Fitting an antibody to a MoaD/ThiS family protein

The starting design is an antibody Fv set against a MoaD/ThiS family protein from a Planctomycetaceae bacterium. The structures are predictions, and every verdict on binding comes from assessing their interfaces, with nothing measured.

Target: MQLKIRYETLLKRAAGVARQSIDVAETQDVRDIVGELASQANNKVRSMLVDAAGNMQPSLLIFVNDCQVNASDSCPLSDGDEITLMSPISGG

Starting design: VH: DVQLQESGPGLVKPSQSLSLTCTVTGYSITDNYLVNWIRQFPGNELEWMGYILYSGLYNYNPSLKSRISITRDTSKNQFFLQLNPVTTEDTATYYCARLDLEDLSKDYWGQGTLVTVSA VL: DIKMTQSPSLMSASPGEKVTMTCSASSSVVYLYWYQQKPRSSPKPWIYLASGLASGVPARFSGSGSGTSYSLTISSMEAEDAATYYCQQGLGMRPTFGAGTKLEIK

Computed backbone of the complex, before any changes:
Amino acid sequence: MQLKIRYETLLKRAAGVARQSIDVAETQDVRDIVGELASQANNKVRSMLVDAAGNMQPSLLIFVNDCQVNASDSCPLSDGDEITLMSPISGG
Amino acid sequence: DVQLQESGPGLVKPSQSLSLTCTVTGYSITDNYLVNWIRQFPGNELEWMGYILYSGLYNYNPSLKSRISITRDTSKNQFFLQLNPVTTEDTATYYCARLDLEDLSKDYWGQGTLVTVSA
Amino acid sequence: DIKMTQSPSLMSASPGEKVTMTCSASSSVVYLYWYQQKPRSSPKPWIYLASGLASGVPARFSGSGSGTSYSLTISSMEAEDAATYYCQQGLGMRPTFGAGTKLEIK
């Protein structure tokens, strides 16, 4: 499935782009997507998405389409969904 | 400076709809902010109701999710709260508050509006 | 939900005394705020991100803590500091408030 990724606030500045697309397996959820983005990201973006152990930063705000989701819950995704990532602080 | 003002009816009957408007005035050079709706009950307990970003991204308190709607009209700098249906337990002072997501030290609250739900 | 517990619920201090009040969370939190509220007024932003002073807050105020344990300290009490102080966690899924600490001047 193809997903749209949108970066906001400090994440947009660190990523240097506002948007990207990502192709992923149909079985991956929001947590998997954040991990994949972190593995491909520069050091600034990665540190806002995950900690040194690879766990998702608790400061990260995640929206699927327009509604905020809880990253600790399983959140299934569909082709064409937009994931907005926002970090008002630079993480830990 | 940014100023917020809540407006709407002060008295609502049970089982009807509560509708409030938050009007934002003053200059803001960013649209990277959210507007919270918070209420304070007669015993002073504060409850977060939900927020909407200027962009339209939102979240609601799960305890209110079946009854609440938060919307906005950015052309008028207005943000709206609807709670339907209401009971006497919804009697509270309702606040809107704007938080700048680029600078978390910039947090502005309205003066609040008292809503009494009574037959 | 993350429960915020403030202690004490009521306290008094004489002018010049050091005041410390606490806020504890039922699980670790990231976004921690303090608000000051006086009668017939809205809550006022006081401390953001546990330790940052909001605009206009006197330097005698400080905030500290992390994880589940936070405090607000007034180094030298003044009469104008009498108010109710609320802590609030969260910018994320479900922000929650403490029940408040009412601070009175002796």
């Amino acid at each position: 499935m193809q997903l749209k990724i949108r970066y906001e606030t400090l994440l947009k500045r660190a990523a240097g782009v506002a948007r990207q697309s990502i192709d992923v397996a149909e079985t991956q959820d929001v947590r998997d997507i954040v991990g994949e983005l972190a593995s491909q990201a520069n050091n600034k973006v990665r540190s806002m998405l995950v900690d040194a152990a690879g766990n998702m930063q608790p400061s990260l705000l995640i929206f699927v389409n327009d509604c905020q989701v809880n990253a600790s819950d399983s959140c299934p995704l569909s082709d064409g969904d937009e994931i907005t990532l926002m970090s008002p602080i630079s993480g830990g | 400076d940014v100023q917020l003002q809540e407006s709407g009816p002060g008295l609502v009957k049970p089982s009807q709809s509560l509708s409030l408007t938050c009007t934002v005035t003053g200059y803001s050079i960013t649209d990277n902010y959210l507007v919270n709706w918070i209420r304070q009950f007669p015993g002073n307990e504060l409850e977060w109701m939900g927020y909407i970003l200027y962009s339209g991204l939102y979240n609601y308190n799960p305890s209110l999710k079946s009854r609440i709607s938060i919307t906005r009209d950015t052309s008028k700098n207005q943000f709206f709260l609807q709670l339907n249906p209401v009971t006497t337990e919804d009697t509270a002072t309702y606040y809107c508050a704007r938080l700048d997501l680029e600078d978390l030290s910039k947090d502005y609250w309205g003066q609040g509006t008292l809503v009494t739900v009574s037959a | 939900d993350i429960k915020m517990t403030q202690s004490p619920s009521l306290m008094s201090a004489s002018p010049g005394e050091k005041v410390t009040m606490t806020c504890s969370a039922s699980s670790s939190v990231v976004y921690l705020y303090w608000y000051q509220q006086k009668p017939r007024s809205s809550p006022k932003p006081w401390i953001y991100l546990a330790s940052g002073l909001a605009s206009g807050v006197p330097a005698r105020f400080s905030g500290s803590g992390s994880g589940t344990s936070y405090s607000l300290t007034i180094s030298s009490m003044e009469a104008e500091d009498a108010a109710t102080y609320y802590c609030q966690q969260g910018l994320g899924m479900r922000p929650t408030f403490g029940a408040g600490t009412k601070l009175e001047i002796k």

Numbering is sequential along each chain. Antibody residues are marked heavy or light, and unmarked ones belong to the target. The heavy CDR-H2 loop lies over strand residues Phe63, Thr84 and Met86 and runs alongside Asp66 to Gln68. CDR-H3 reaches Arg13 and Pro88, while the light chain covers Pro58, Ser59, Leu61 and Ile89.

What does light Gly92→Gln do, where CDR-L3 only grazes Leu61 and Gln68? It is predicted to improve binding and becomes the running best. The glutamine rests on Pro58 and hydrogen-bonds to its backbone, while the backbone of light residues 91 and 92 bonds to Gln68. These polar links probably anchor the loop.

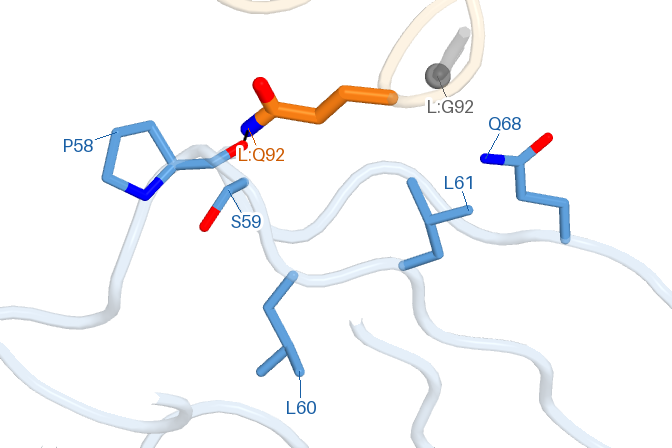
Light Gly92→Gln near Pro58, Leu61 and Gln68, with the old side chain gray, the new one orange and target residues blue. Each close-up shows one of several predicted models, with close polar atoms joined by dashes; some don't hold up in repeat predictions, and the text doesn't count them.

How about light Val30→Tyr + light Met93→Thr, replacing residues that touch Pro58 and Ser59, and Asn70, respectively? Predicted binding is about the same, so neither is kept. Tyrosine covers the same residues as valine and threonine hardly reaches Asn70, suggesting some tolerance at these sites.

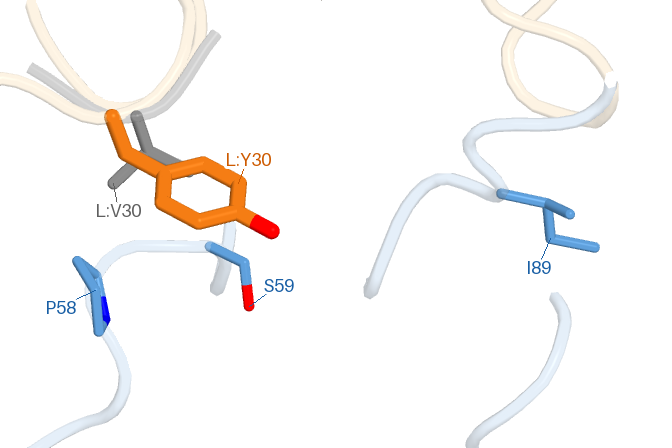
Light Val30→Tyr beside Pro58, Ser59 and Ile89.

Heavy Tyr51 lies against Phe63 and hydrogen-bonds to Gln68, so what follows from heavy Tyr51→Asn? The variant is predicted to bind far worse, with no reliable pose. Asparagine is polar but probably too short to replace the ring and its hydroxyl.

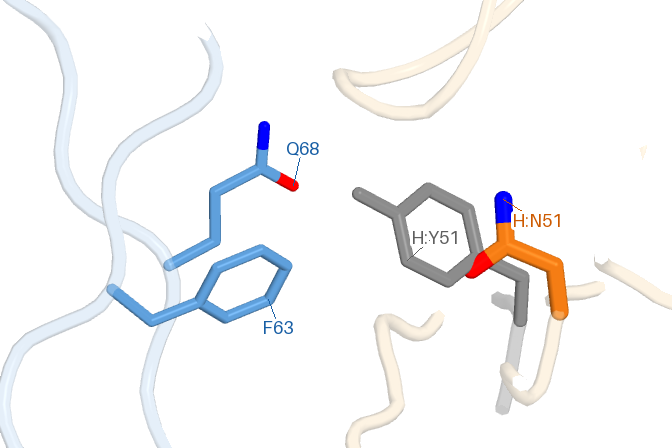
Heavy Tyr51→Asn with Phe63 and Gln68.

What of heavy Tyr51→Gly + heavy Asn59→Arg + heavy Leu101→Asn, which alters that tyrosine, another partner of Gln68 and a leucine on Met86? The set is predicted to impair binding severely, and its placement is uncertain. Losing the tyrosine could suffice, though the effects cannot be separated.

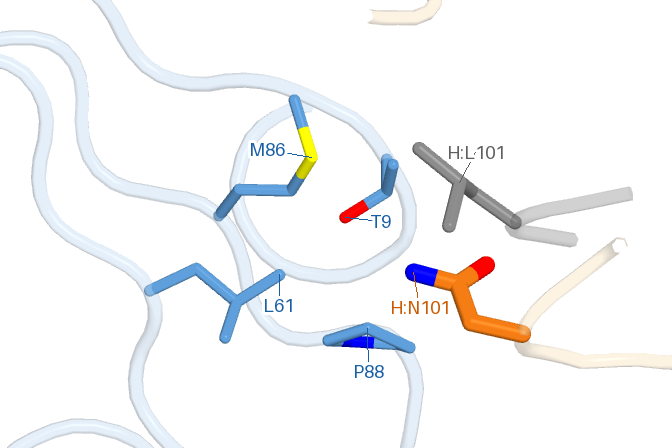
Heavy Leu101→Asn near Thr9, Met86 and Pro88, laid onto the earlier pose.

Where does heavy Leu57→Ala lead, given that the leucine touches Phe63, Asp66 and Thr84? It is predicted to diminish binding. Alanine keeps Phe63 and Asp66 but loses Thr84, and a methyl group likely buries too little of the strand surface.

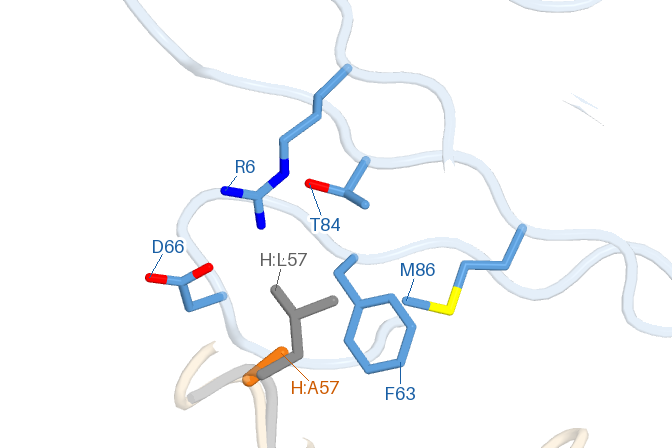
Heavy Leu57→Ala with Phe63, Asp66 and Thr84.

And heavy Tyr51→Asn + heavy Gly56→Ala + heavy Leu101→Thr, changing the ring on Phe63, a glycine skimming Asp66 and the leucine on Met86? This design is predicted to bind much worse and finds no dependable pose. The tyrosine substitution does that alone, so we learn little about the others.

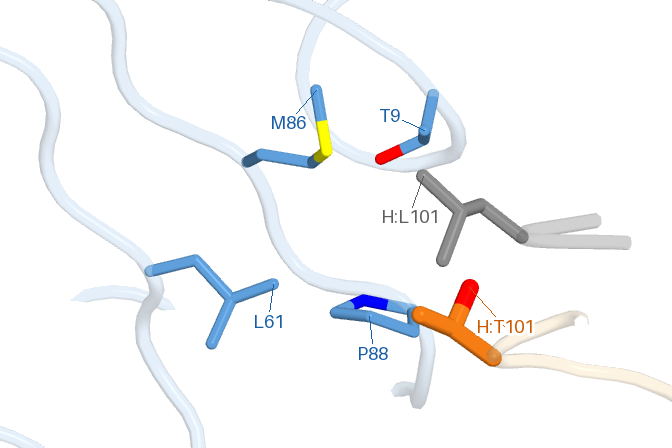
Heavy Leu101→Thr near Thr9, Met86 and Pro88, laid onto the earlier pose.

Heavy Asn59 hydrogen-bonds to Gln68 and light Met93 leans on Asn70; what happens with heavy Asn59→Ser + light Met93→Gln? The pair is predicted to boost binding and joins the running best. Serine preserves the bond with a smaller side chain, while glutamine only brushes Asn70. The contacts do not explain the gain.

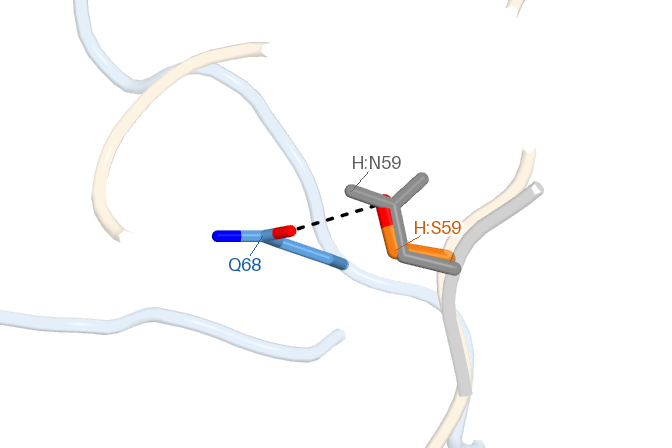
Heavy Asn59→Ser beside Gln68.

What should we expect from heavy Leu53→Ile + heavy Leu57→Pro + light Gln92→Asn? Heavy Leu53 touches Met86, heavy Leu57 spans Phe63, Asp66 and Thr84, and light Gln92 now sits only loosely near Pro58. The trio is predicted to bind better and is carried forward. Isoleucine adds Phe63, proline trades Thr84 for Met86, asparagine bonds to the Pro58 backbone, and heavy Leu101 moves from Met86 to Thr9. Snugger nonpolar packing may contribute, but no single substitution can take the credit.

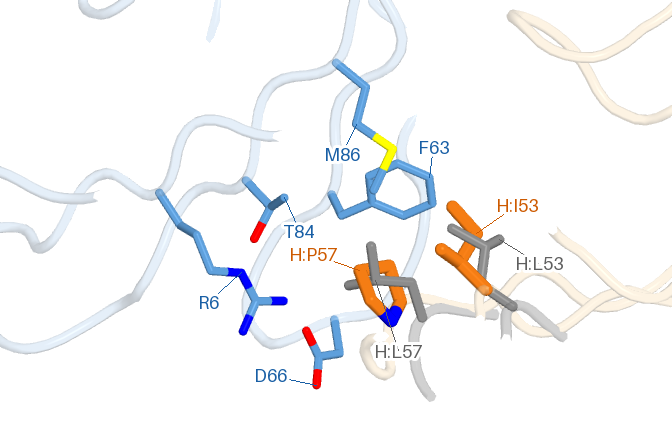
Heavy Leu57→Pro and heavy Leu53→Ile over Phe63, Asp66, Thr84 and Met86.

How does heavy Leu104→Met fare, where the leucine rests on Pro88? It is predicted to diminish binding sharply. Methionine makes no stable contact, the pose shifts, and heavy Ile53 leaves Phe63. Leucine's branched shape seems to seat CDR-H3 as a more flexible chain cannot.

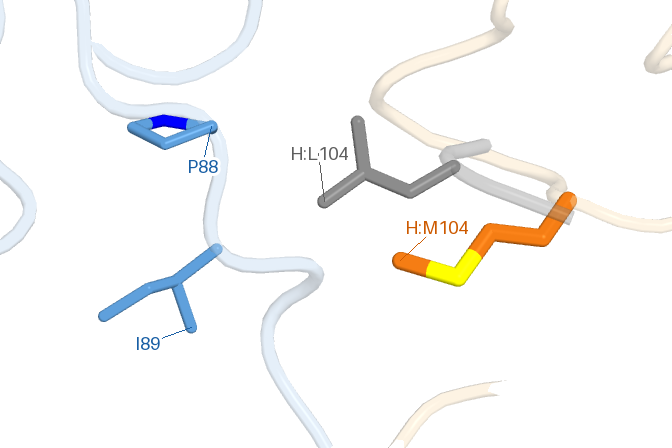
Heavy Leu104→Met near Pro88 and Ile89.

Heavy Glu102 touches Thr9 and forms a salt bridge with Arg13, while heavy Ser105 has no steady partner. What comes of heavy Glu102→Asp + heavy Ser105→Gly? Together they are predicted to impair binding greatly. The bridge is gone, aspartate only grazes Pro88 and Gly91, and light-chain packing on Ser59 and Leu61 loosens. Glycine may make CDR-H3 too mobile.

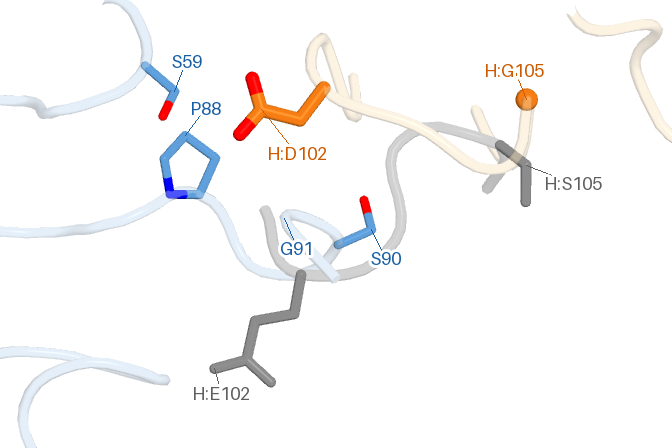
Heavy Glu102→Asp and heavy Ser105→Gly near Ser59, Pro88 and Gly91, with the old binder laid onto the new pose.

What about heavy Tyr58→Lys + heavy Ser59→Tyr + heavy Glu102→Leu? The tyrosine covers Asp66 and Cys67 and pairs backbone to backbone with Asp66 and Gln68; the serine bonds to Gln68 and the glutamate to Arg13. The result is predicted to bind far worse. Lysine keeps only the Asp66 pairing, the new tyrosine touches Gln68 without bonding, and leucine meets Thr9 and Leu10. A weakened hold on Gln68 is one plausible cause.

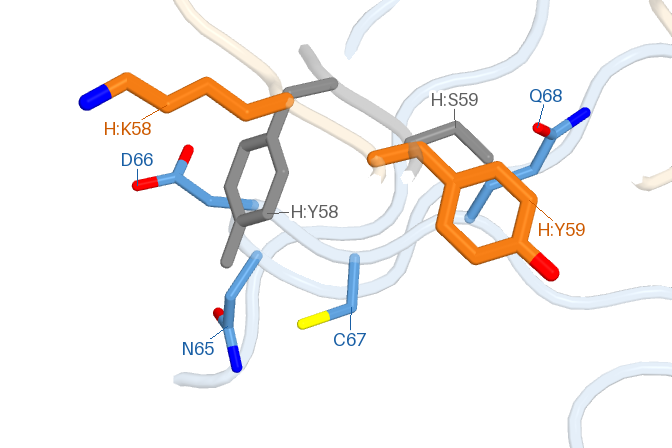
Heavy Tyr58→Lys and heavy Ser59→Tyr along Asp66, Cys67 and Gln68.

Where does heavy Glu102→Asp + light Arg94→Gln leave us, changing the partner of Arg13 and an arginine with no lasting contact? Predicted binding is essentially unchanged, and the running best stands. Aspartate loses the bridge and glutamine stays clear of the target. The bridge therefore looks dispensable, which points to heavy Ser105→Gly, alone or in combination, as the earlier problem.

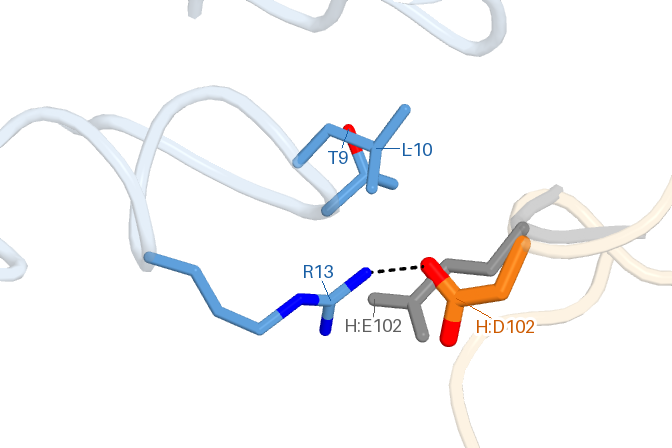
Heavy Glu102→Asp near Thr9, Leu10 and Arg13.

Now take residues on Thr9, near Asp66 and along Asp66 to Gln68: what does heavy Asn32→Arg + heavy Gly56→Val + heavy Tyr58→His do? It is predicted to impair binding markedly. Histidine retains the backbone pairing and valine still skims Asp66, but arginine lands near Arg13 and heavy Pro57 leaves Asp66. Charge repulsion may contribute, as may strain from replacing a loop glycine.

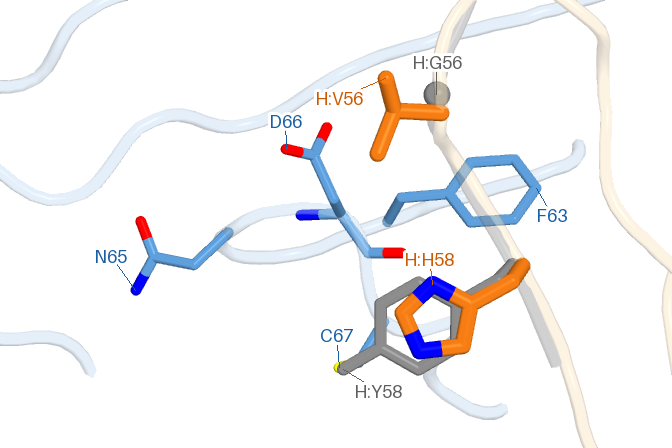
Heavy Tyr58→His and heavy Gly56→Val near Phe63, Asp66 and Cys67.

Heavy Ile53 covers Phe63 and Met86, and light Tyr31 touches Ser59 and Pro88 while bonding to the Ser59 backbone. What follows from heavy Ile53→Asp + light Tyr31→Ile? The pair is predicted to bind much worse, with no trustworthy pose. A charge against nonpolar residues and the loss of a bonding hydroxyl are both likely costs.

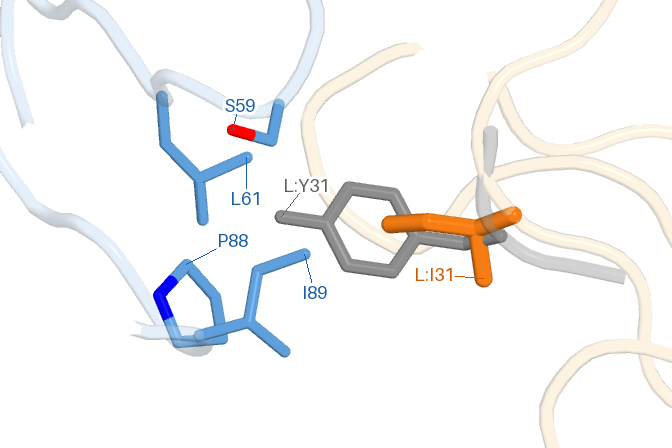
Light Tyr31→Ile near Ser59, Leu61 and Pro88, laid onto the earlier pose.

How about heavy Pro57→Ala + light Tyr31→Pro + light Asn92→Glu, replacing the proline on Phe63, Asp66 and Met86 and the partners of the Ser59 and Pro58 backbones? This is predicted to diminish binding greatly, and the pose is again uncertain. Both chains probably lose footholds, since alanine is small and neither light replacement can donate a side-chain hydrogen bond.

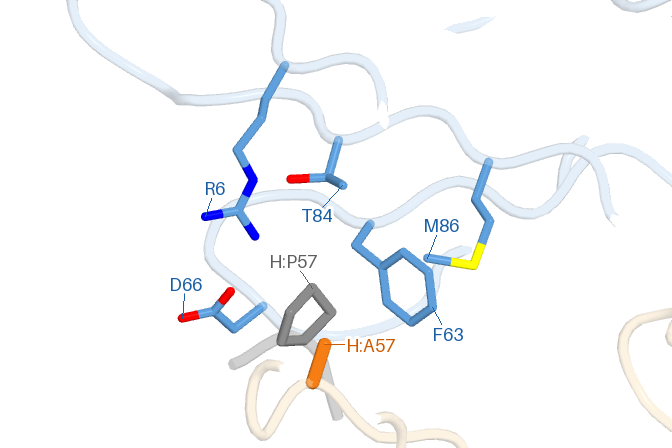
Heavy Pro57→Ala with Phe63, Asp66 and Met86.

What does heavy Leu101→Phe do, where the leucine now lies on Thr9? It is predicted to bind far worse. The ring settles on Pro88, while heavy Leu104 loses Pro88 and heavy Pro57 loses Met86. The larger side chain appears to crowd out its neighbours.

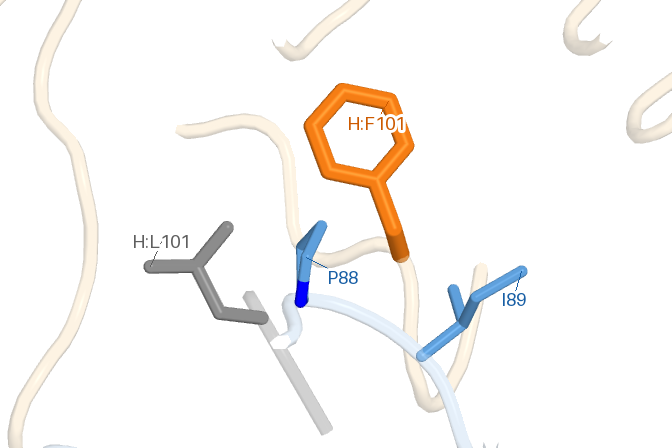
Heavy Leu101→Phe near Pro88 and Ile89, with the old binder laid onto the new pose.

The overall best carries heavy Leu53→Ile + heavy Leu57→Pro + heavy Asn59→Ser + light Gly92→Asn + light Met93→Gln. It is predicted to bind far better than the start, with a confidently modelled interface.

Final design: VH: DVQLQESGPGLVKPSQSLSLTCTVTGYSITDNYLVNWIRQFPGNELEWMGYIIYSGPYSYNPSLKSRISITRDTSKNQFFLQLNPVTTEDTATYYCARLDLEDLSKDYWGQGTLVTVSA VL: DIKMTQSPSLMSASPGEKVTMTCSASSSVVYLYWYQQKPRSSPKPWIYLASGLASGVPARFSGSGSGTSYSLTISSMEAEDAATYYCQQGLNQRPTFGAGTKLEIK

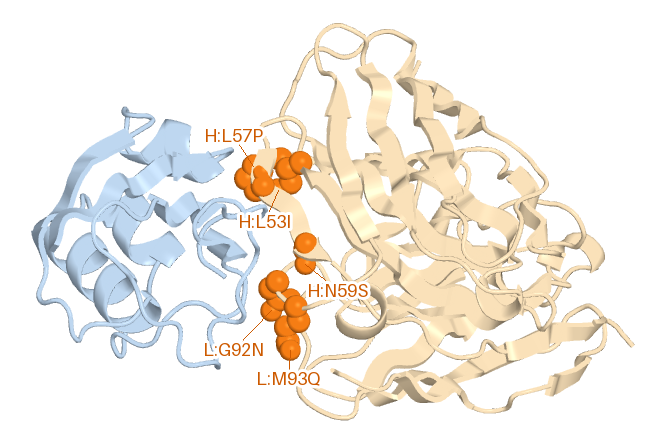
The final complex, with the target pale blue, the binder pale orange and side chains that differ from the start as orange spheres.

So what does this target want? The predictions favor tyrosine at heavy 51, spanning Phe63 and Gln68, and compact nonpolar residues at heavy 53 and 57 over Phe63 and Met86. They favor heavy Tyr58 paired along Asp66 to Gln68, a small hydrogen-bonding residue at heavy 59, and leucines at heavy 101 and 104 against Thr9 and Pro88. On the light chain, they favor Tyr31 and an amide at position 92, bonding to the backbone of Ser59 and Pro58.

They argue against asparagine at heavy 51, alanine at heavy 57, phenylalanine at heavy 101 and methionine at heavy 104. Less certainly, since these came in combinations, they discourage charge on the nonpolar patch, positive charge near Arg13 and glycine at heavy 105. The Arg13 salt bridge appears to matter less than well-fitted packing and hydrogen bonds.